Engineer: What surface of the target does the binder cover?

Analyst: A patch of strands, the loops beside them and the C-terminal tail, on a ubiquitin-like domain-containing protein from unclassified Candidatus Micrarchaeota. All structures and binding effects here come from computation, with nothing measured.

Engineer: The target sequence is MSEFNIKVTQTTSGKEIILAVEGDYSVSSVLEVLAENLHLKDRFVLATKENKILNPDMTLEEAEIKENQELLLIPDPTGG

The starting binder, a nanobody, is QVQLQESGGGLVQPGGSLRLSCAASGSISSFDIMGWYRQDPGKGRELVALIYKSGTPEYAGSVKGRFTISRDNAKNTVYLEMSSLKPEDTAVYYCNAMKYPSETYFDDFWGQGTQVTVSS

Predicted structure:
Amino acid sequence: MSEFNIKVTQTTSGKEIILAVEGDYSVSSVLEVLAENLHLKDRFVLATKENKILNPDMTLEEAEIKENQELLLIPDPTGG
Amino acid sequence: QVQLQESGGGLVQPGGSLRLSCAASGSISSFDIMGWYRQDPGKGRELVALIYKSGTPEYAGSVKGRFTISRDNAKNTVYLEMSSLKPEDTAVYYCNAMKYPSETYFDDFWGQGTQVTVSS
Repeated sequence: MSEFNIKVTQTTSGKEIILAVEGDYSVSSVLEVLAENLHLKDRFVLATKENKILNPDMTLEEAEIKENQELLLIPDPTGG
Repeated sequence: QVQLQESGGGLVQPGGSLRLSCAASGSISSFDIMGWYRQDPGKGRELVALIYKSGTPEYAGSVKGRFTISRDNAKNTVYLEMSSLKPEDTAVYYCNAMKYPSETYFDDFWGQGTQVTVSS
């Protein structure tokens, strides 16, 4: 597994982050890295630009996330 | 198809108050999250306040204590009561509504914006 880049846009701020990842990373692990980098206080989920929410228990490879994929970081509806 | 219509924007002096309204139209089920965002010219859009289906609000630090978001589910309307307004609050304010029909998909809806200008 080689490292590749993805672009994540935080919809609540418009901030974009380019993150280096590997296919065997879980979606939940990517969320933890994003929470640290963006100093998130609330719960978020990852989604595709086609409005599909990624299952946090899957790996990026299982979720079919590819090099230079654009993802959205959106609020978790169970928040608050 | 849900459509969102903002109203209540305008020109106000520093220290003044405004109430923004966002009415949803069309055939709708419950929204999971509704909120207000604002955008200055040449800058990115940023969160002002969210309100969850439970009625729990969340606020940006810059508006906490001055703004109040509320939700009238019977009217599918969200309000933003703004007080102690500052010139820095000048922006176009956008209403947002989000639905999560399943754990695997979401929909979001945006209004066209209402201008708030805080100036002497």

With both numbered sequentially, what sits where?

Analyst: The binder's CDR3 lies across target Ala47, Asn51, Lys52, Ile53, Ile74, Pro75 and Pro77. CDR1 meets the two prolines, CDR2 follows the tail to Gly80, and the framework touches target Thr12. The best design so far serves as the template for each variant.

Engineer: Could Tyr100Phe/Glu103His/Tyr105Glu, all in CDR3, cost the binder some of its grip?

Analyst: No, the predicted grip tightens, and this becomes the template. Phe100 loses tyrosine's hydrogen bond to the backbone of target Pro75 but still rests on Ile53, Ile74 and Pro77. Glu105 turns a packing contact with target Lys52 into a salt bridge, while His103, like the glutamate before it, only grazes Ile53. Binder Leu50 also replaces Met98 against Pro75. The mutations arrive together, so none can claim the gain alone.

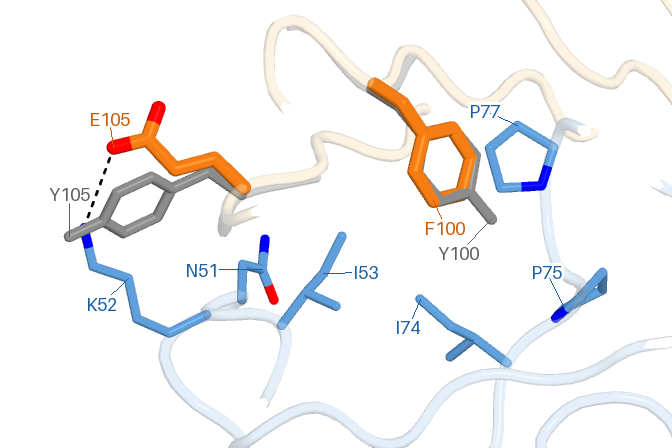
Tyr100Phe and Tyr105Glu near target Lys52, Ile53, Ile74, Pro75 and Pro77, with old side chains gray, new ones orange and target residues blue. Only one of the repeated predictions is pictured each time, with dashes for its possible hydrogen bonds; a bond that most other predictions lack is treated as absent in the text.

Engineer: Is the interaction likely to be reinforced by Ser102Asp?

Analyst: No, it is likely left as is, and the template stands. Serine and aspartate alike only brush target Ile53 from this CDR3 position, so the added charge finds no partner.

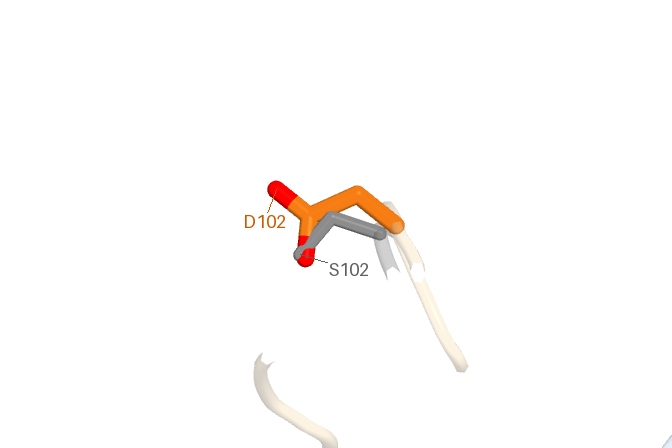
Ser102Asp, with no target residue close enough to be drawn.

Engineer: Does Glu58Lys, in CDR2, weaken or strengthen the grip?

Analyst: It strengthens the predicted grip and joins the template. Glu58 holds a negative charge close to target Asp42, whereas lysine forms a salt bridge with it. Turning repulsion into attraction probably explains the gain. Binder Tyr52 also settles against target Pro77.

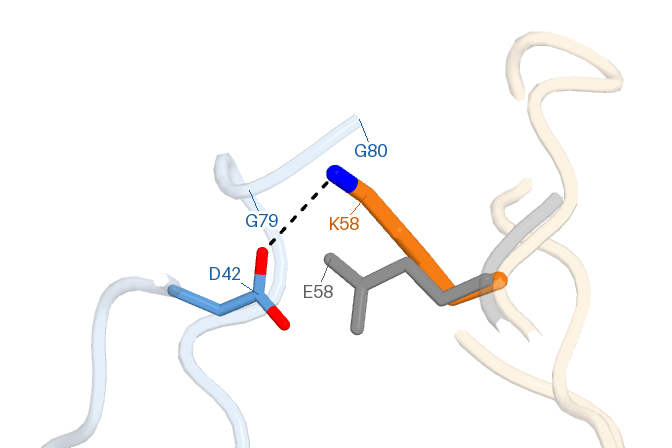
Glu58Lys with target Asp42, Gly79 and Gly80.

Engineer: Tyr52Phe: keep or toss, binding-wise?

Analyst: Either, since predicted binding is about the same. The template retains tyrosine. Both rings lie along target Pro77, Gly79 and Gly80, which suggests that this CDR2 position can do without the hydroxyl. Binder Thr56 gains a hydrogen bond to the Gly80 backbone, with no evident benefit.

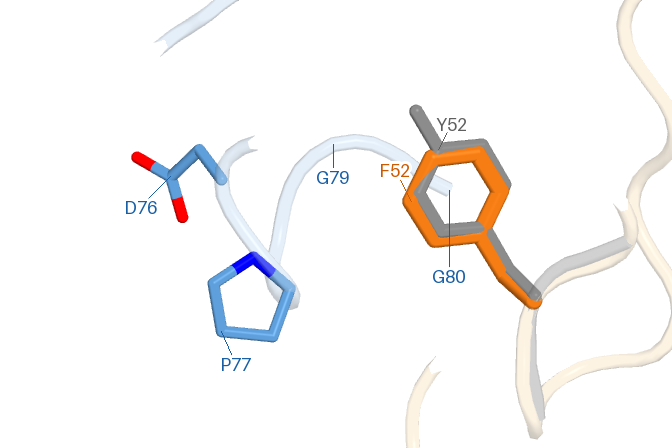
Tyr52Phe beside target Asp76, Pro77, Gly79 and Gly80.

Engineer: Could Phe106Asn, in CDR3, loosen the binder's hold?

Analyst: Yes, the predicted hold loosens drastically, and the variant is dropped. Phe106 nestles among target Ala47, Asn51, Ile53 and Ile74, and its backbone hydrogen-bonds to Asn51. The variant has no reliable placement on the target, so its contacts are unknown. A small polar amide is presumably a poor substitute for a ring on this largely hydrophobic patch.

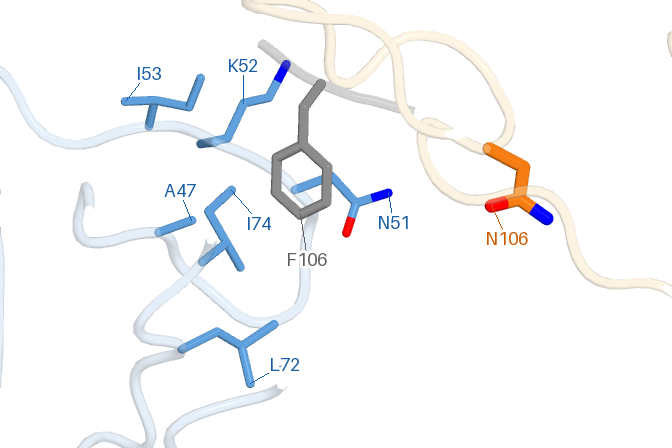
Phe106Asn laid onto the template's pose, with target Ala47, Asn51, Ile53, Leu72 and Ile74.

Engineer: Is Tyr52Asp likely to reinforce the interaction?

Analyst: No, it likely undermines it severely, so Tyr52 stays. No trustworthy complex emerges. Aspartate removes the broad ring that covers the target's proline and glycines, and it may also bring an unwelcome charge near target Asp76.

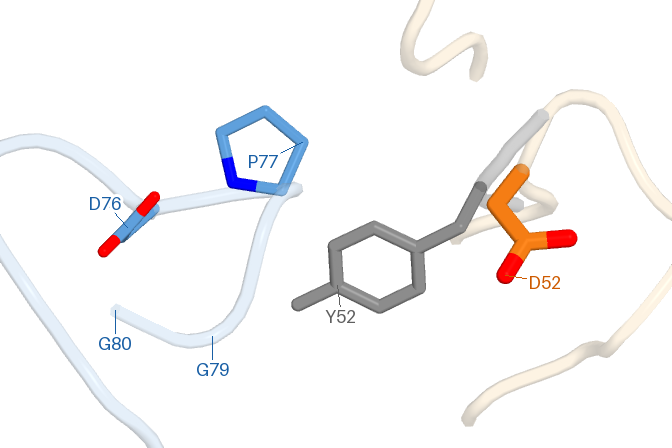
Tyr52Asp with target Asp76, Pro77, Gly79 and Gly80.

Engineer: Does Tyr52Leu make the grip weaker or stronger?

Analyst: Much weaker in the prediction, again without a dependable binding arrangement, and it is set aside. Leucine is uncharged and hydrophobic, so charge cannot be the whole story here. Glycines have no side chains to interlock with, and a flat ring probably lies against their backbone better than a branched chain does.

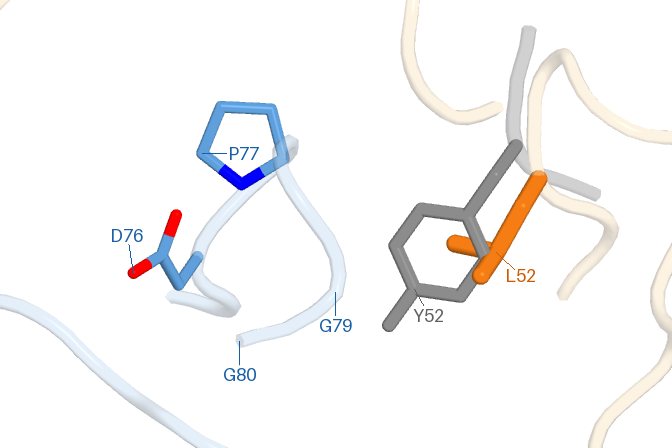
Tyr52Leu next to target Asp76, Pro77, Gly79 and Gly80.

Engineer: Phe100Thr: keep or toss?

Analyst: Toss, because predicted binding worsens. Phenylalanine spans target Ile53, Ile74 and Pro77, but threonine reaches only Pro77, apparently too short to cover the isoleucines. The effect extends further, as binder Tyr52 leaves Pro77 and Glu105 loses its salt bridge to target Lys52.

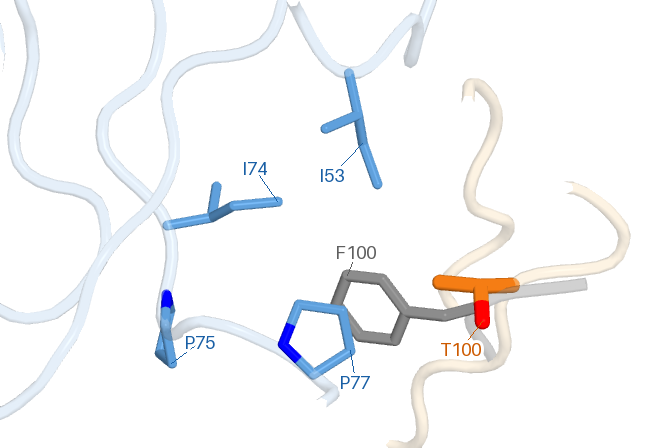
Phe100Thr with target Ile53, Ile74, Pro75 and Pro77.

Engineer: Could Phe100Leu/Phe106Leu/Asp108Pro cost the binder some grip?

Analyst: Yes, the modelled grip loosens greatly, and none of these is kept. The variant cannot be placed with confidence. It gives up both CDR3 rings that cover target Ile53 and Ile74, and puts a backbone-restricting proline where Asp108 only skims target Asn51. Any of these could contribute, and this variant cannot separate them.

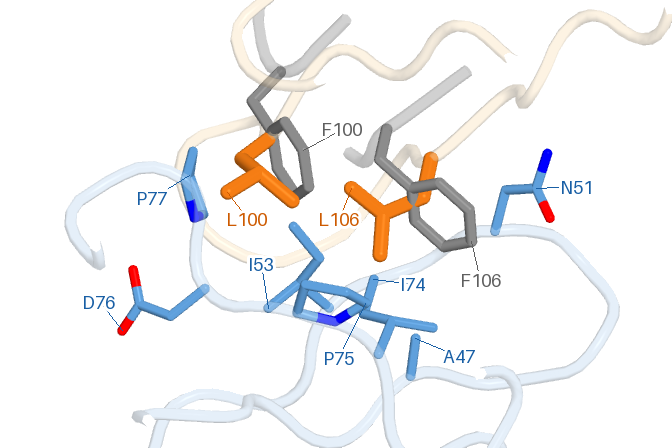
Phe106Leu and Phe100Leu laid onto the template's pose, with target Ala47, Asn51, Ile53, Ile74, Pro75 and Pro77.

Engineer: Is the interaction likely to be reinforced by Tyr52Met?

Analyst: No, it is likely undermined badly, and the template is unchanged. The binder's position on the target again becomes uncertain. Methionine is long, flexible and nonpolar, yet it fares like leucine and aspartate. Only phenylalanine matches tyrosine, which points to a need for an aromatic face against the target's tail.

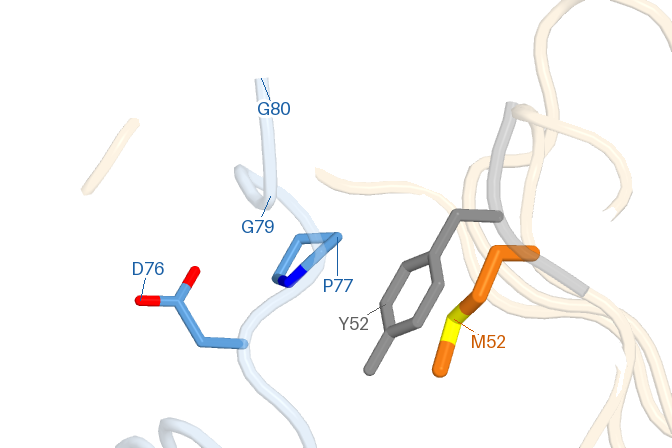
Tyr52Met alongside target Asp76, Pro77, Gly79 and Gly80.

Engineer: Would Met98Glu, in CDR3, weaken or strengthen the grip?

Analyst: It weakens the predicted grip sharply, so Met98 remains. Methionine leans on target Ile74, while glutamate loses that contact and hardly reaches Pro75. A carboxylate is costly to pull out of water, and these nonpolar neighbours seem to offer it nothing in return.

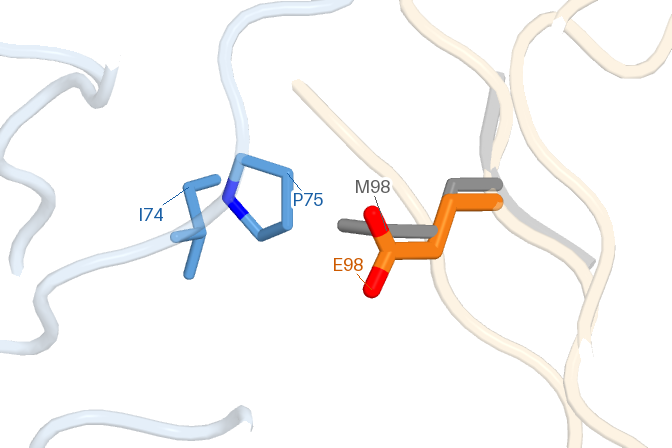
Met98Glu with target Ile74 and Pro75.

Engineer: Phe100Leu by itself: keep or toss, binding-wise?

Analyst: Toss, as predicted binding is far worse. Leucine still touches target Ile53 and Pro77 but misses Ile74. Binder Met98 also loses Ile74, and Tyr52 loses Pro77. Like threonine, leucine apparently cannot fill the space a ring occupies, though the contacts don't make clear why it fares worse than threonine. This mutation alone could account for the large loss seen when it accompanies Phe106Leu and Asp108Pro.

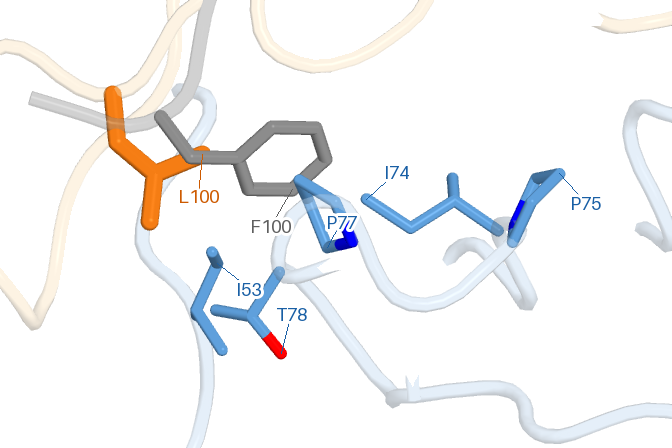
Phe100Leu with target Ile53, Ile74, Pro75, Pro77 and Thr78.

Engineer: Could Glu105Phe cost the binder some of its hold?

Analyst: No, the predicted hold stays about as before, and the template keeps Glu105. The salt bridge to target Lys52 disappears, and the ring rests against Asn51 instead. Either the new contact compensates or the bridge is worth little, as is common for ion pairs exposed to water.

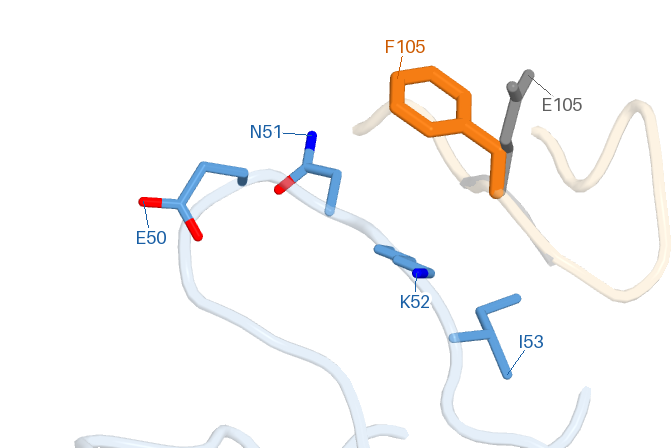
Glu105Phe near target Glu50, Asn51, Lys52 and Ile53.

Engineer: Is Leu50Val/Lys58Asn/Thr104Asn likely to reinforce the interaction?

Analyst: No, it likely undermines it heavily, and all three are discarded. In CDR2, the shorter Val50 no longer reaches target Pro75, and Asn58 offers Asp42 a hydrogen bond in place of the salt bridge. In CDR3, Asn104 preserves threonine's backbone hydrogen bond with target Ile53. The framework contacts shift too: binder Leu47 releases target Thr12, while Arg45 engages Thr11 and Ser13. Binder Tyr52 also slips off Pro77. The CDR2 mutations are plausible causes, but neither is isolated.

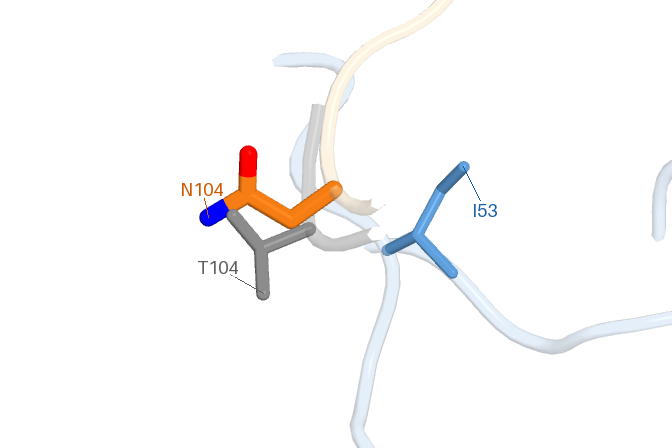
Thr104Asn with target Ile53.

Engineer: Does Asp107Thr weaken or strengthen the grip?

Analyst: Neither, as the computed grip is essentially unchanged, and Asp107 stays. Both residues make only glancing contact with target Asn51 from CDR3. Binder Glu105 loses its salt bridge to target Lys52 at no apparent cost, another sign that this pair is dispensable.

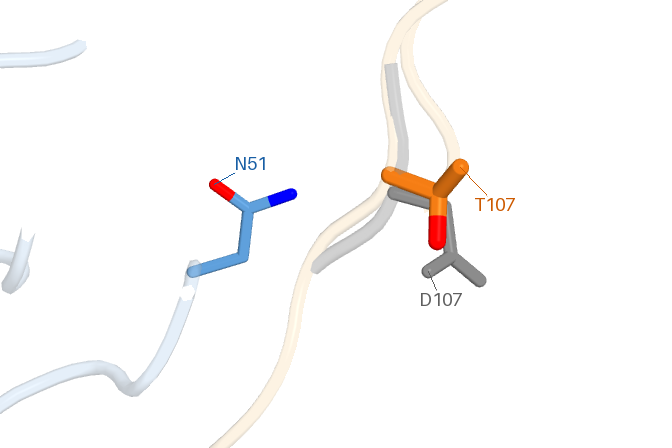
Asp107Thr with target Asn51.

Engineer: Lys99Tyr, in CDR3: keep or toss?

Analyst: Keep, because predicted binding improves, making this the new template. Neither lysine nor tyrosine has a lasting contact with the target, so direct contacts don't explain the gain. The adjacent Met98 does regain target Pro75. Tyrosine may help shape the loop that presents Met98 and Phe100, but that is an inference.

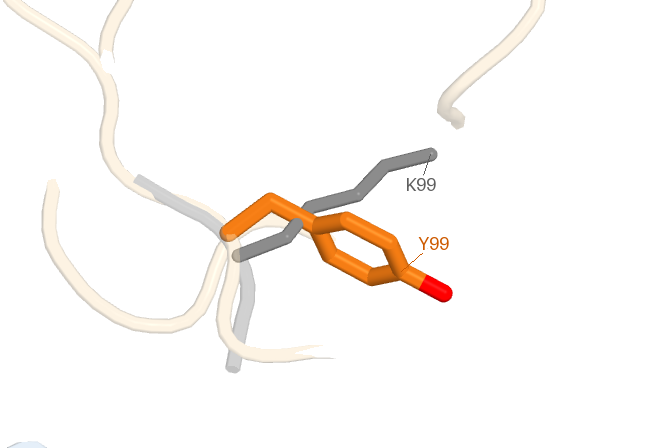
Lys99Tyr, with no target residue near enough to be drawn.

Engineer: Could Lys53Ser/Lys58Glu/His103Gly cost the binder some grip?

Analyst: Yes, the predicted grip loosens a great deal, and the template stands. Binder position 53, in CDR2, makes no consistent contact as lysine or serine, and Gly103, like histidine, only brushes target Ile53. The clear change is at binder position 58, where glutamate gives up both the salt bridge and the contact with target Asp42. That reverses an earlier gain and is the likeliest cause, although the other two mutations may contribute.

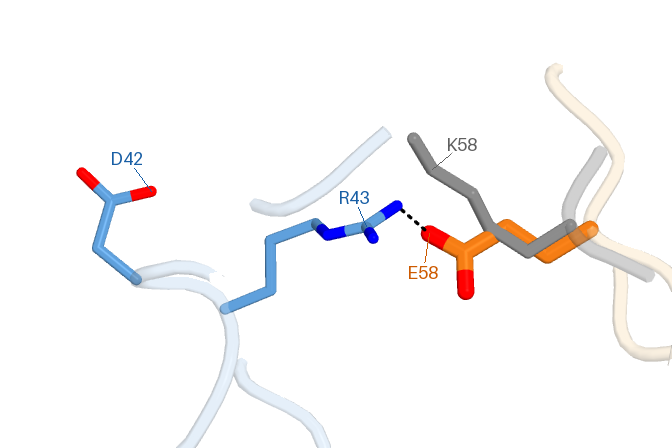
Lys58Glu with target Asp42 and Arg43.

Engineer: Which design comes out best overall?

Analyst: The one carrying Glu58Lys/Lys99Tyr/Tyr100Phe/Glu103His/Tyr105Glu. It is predicted to bind far better than the starting nanobody, and its interface is modelled with confidence.

Its sequence is QVQLQESGGGLVQPGGSLRLSCAASGSISSFDIMGWYRQDPGKGRELVALIYKSGTPKYAGSVKGRFTISRDNAKNTVYLEMSSLKPEDTAVYYCNAMYFPSHTEFDDFWGQGTQVTVSS

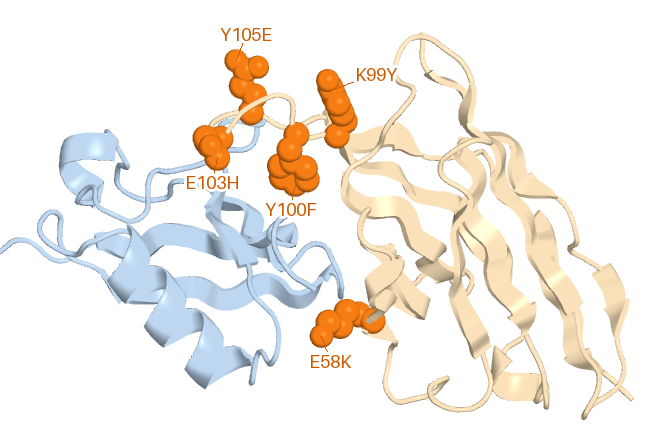
The whole final complex, with the target pale blue, the binder pale orange and side chains that differ from the start as orange spheres.

Engineer: So what does this target want from a binder?

Analyst: The predictions favor aromatic rings at three binder positions: Phe100 across target Ile53, Ile74 and Pro77, Phe106 among Ala47, Asn51, Ile53 and Ile74, and tyrosine or phenylalanine at 52 along the tail. They also favor the nonpolar Met98 against target Ile74 and Pro75, a positive Lys58 facing Asp42, and Tyr99, whose benefit appears indirect.

Around these, the best design retains backbone hydrogen bonds from binder Leu47, Thr104 and Phe106 to target Thr12, Ile53 and Asn51, respectively. Binder positions 102, 105 and 107 tolerate the substitutions tried, and the salt bridge to target Lys52 looks optional. The predictions argue against non-aromatic residues at binder positions 52 and 100, even hydrophobic ones, against a small polar residue at 106, and against a negative charge at 58 or 98.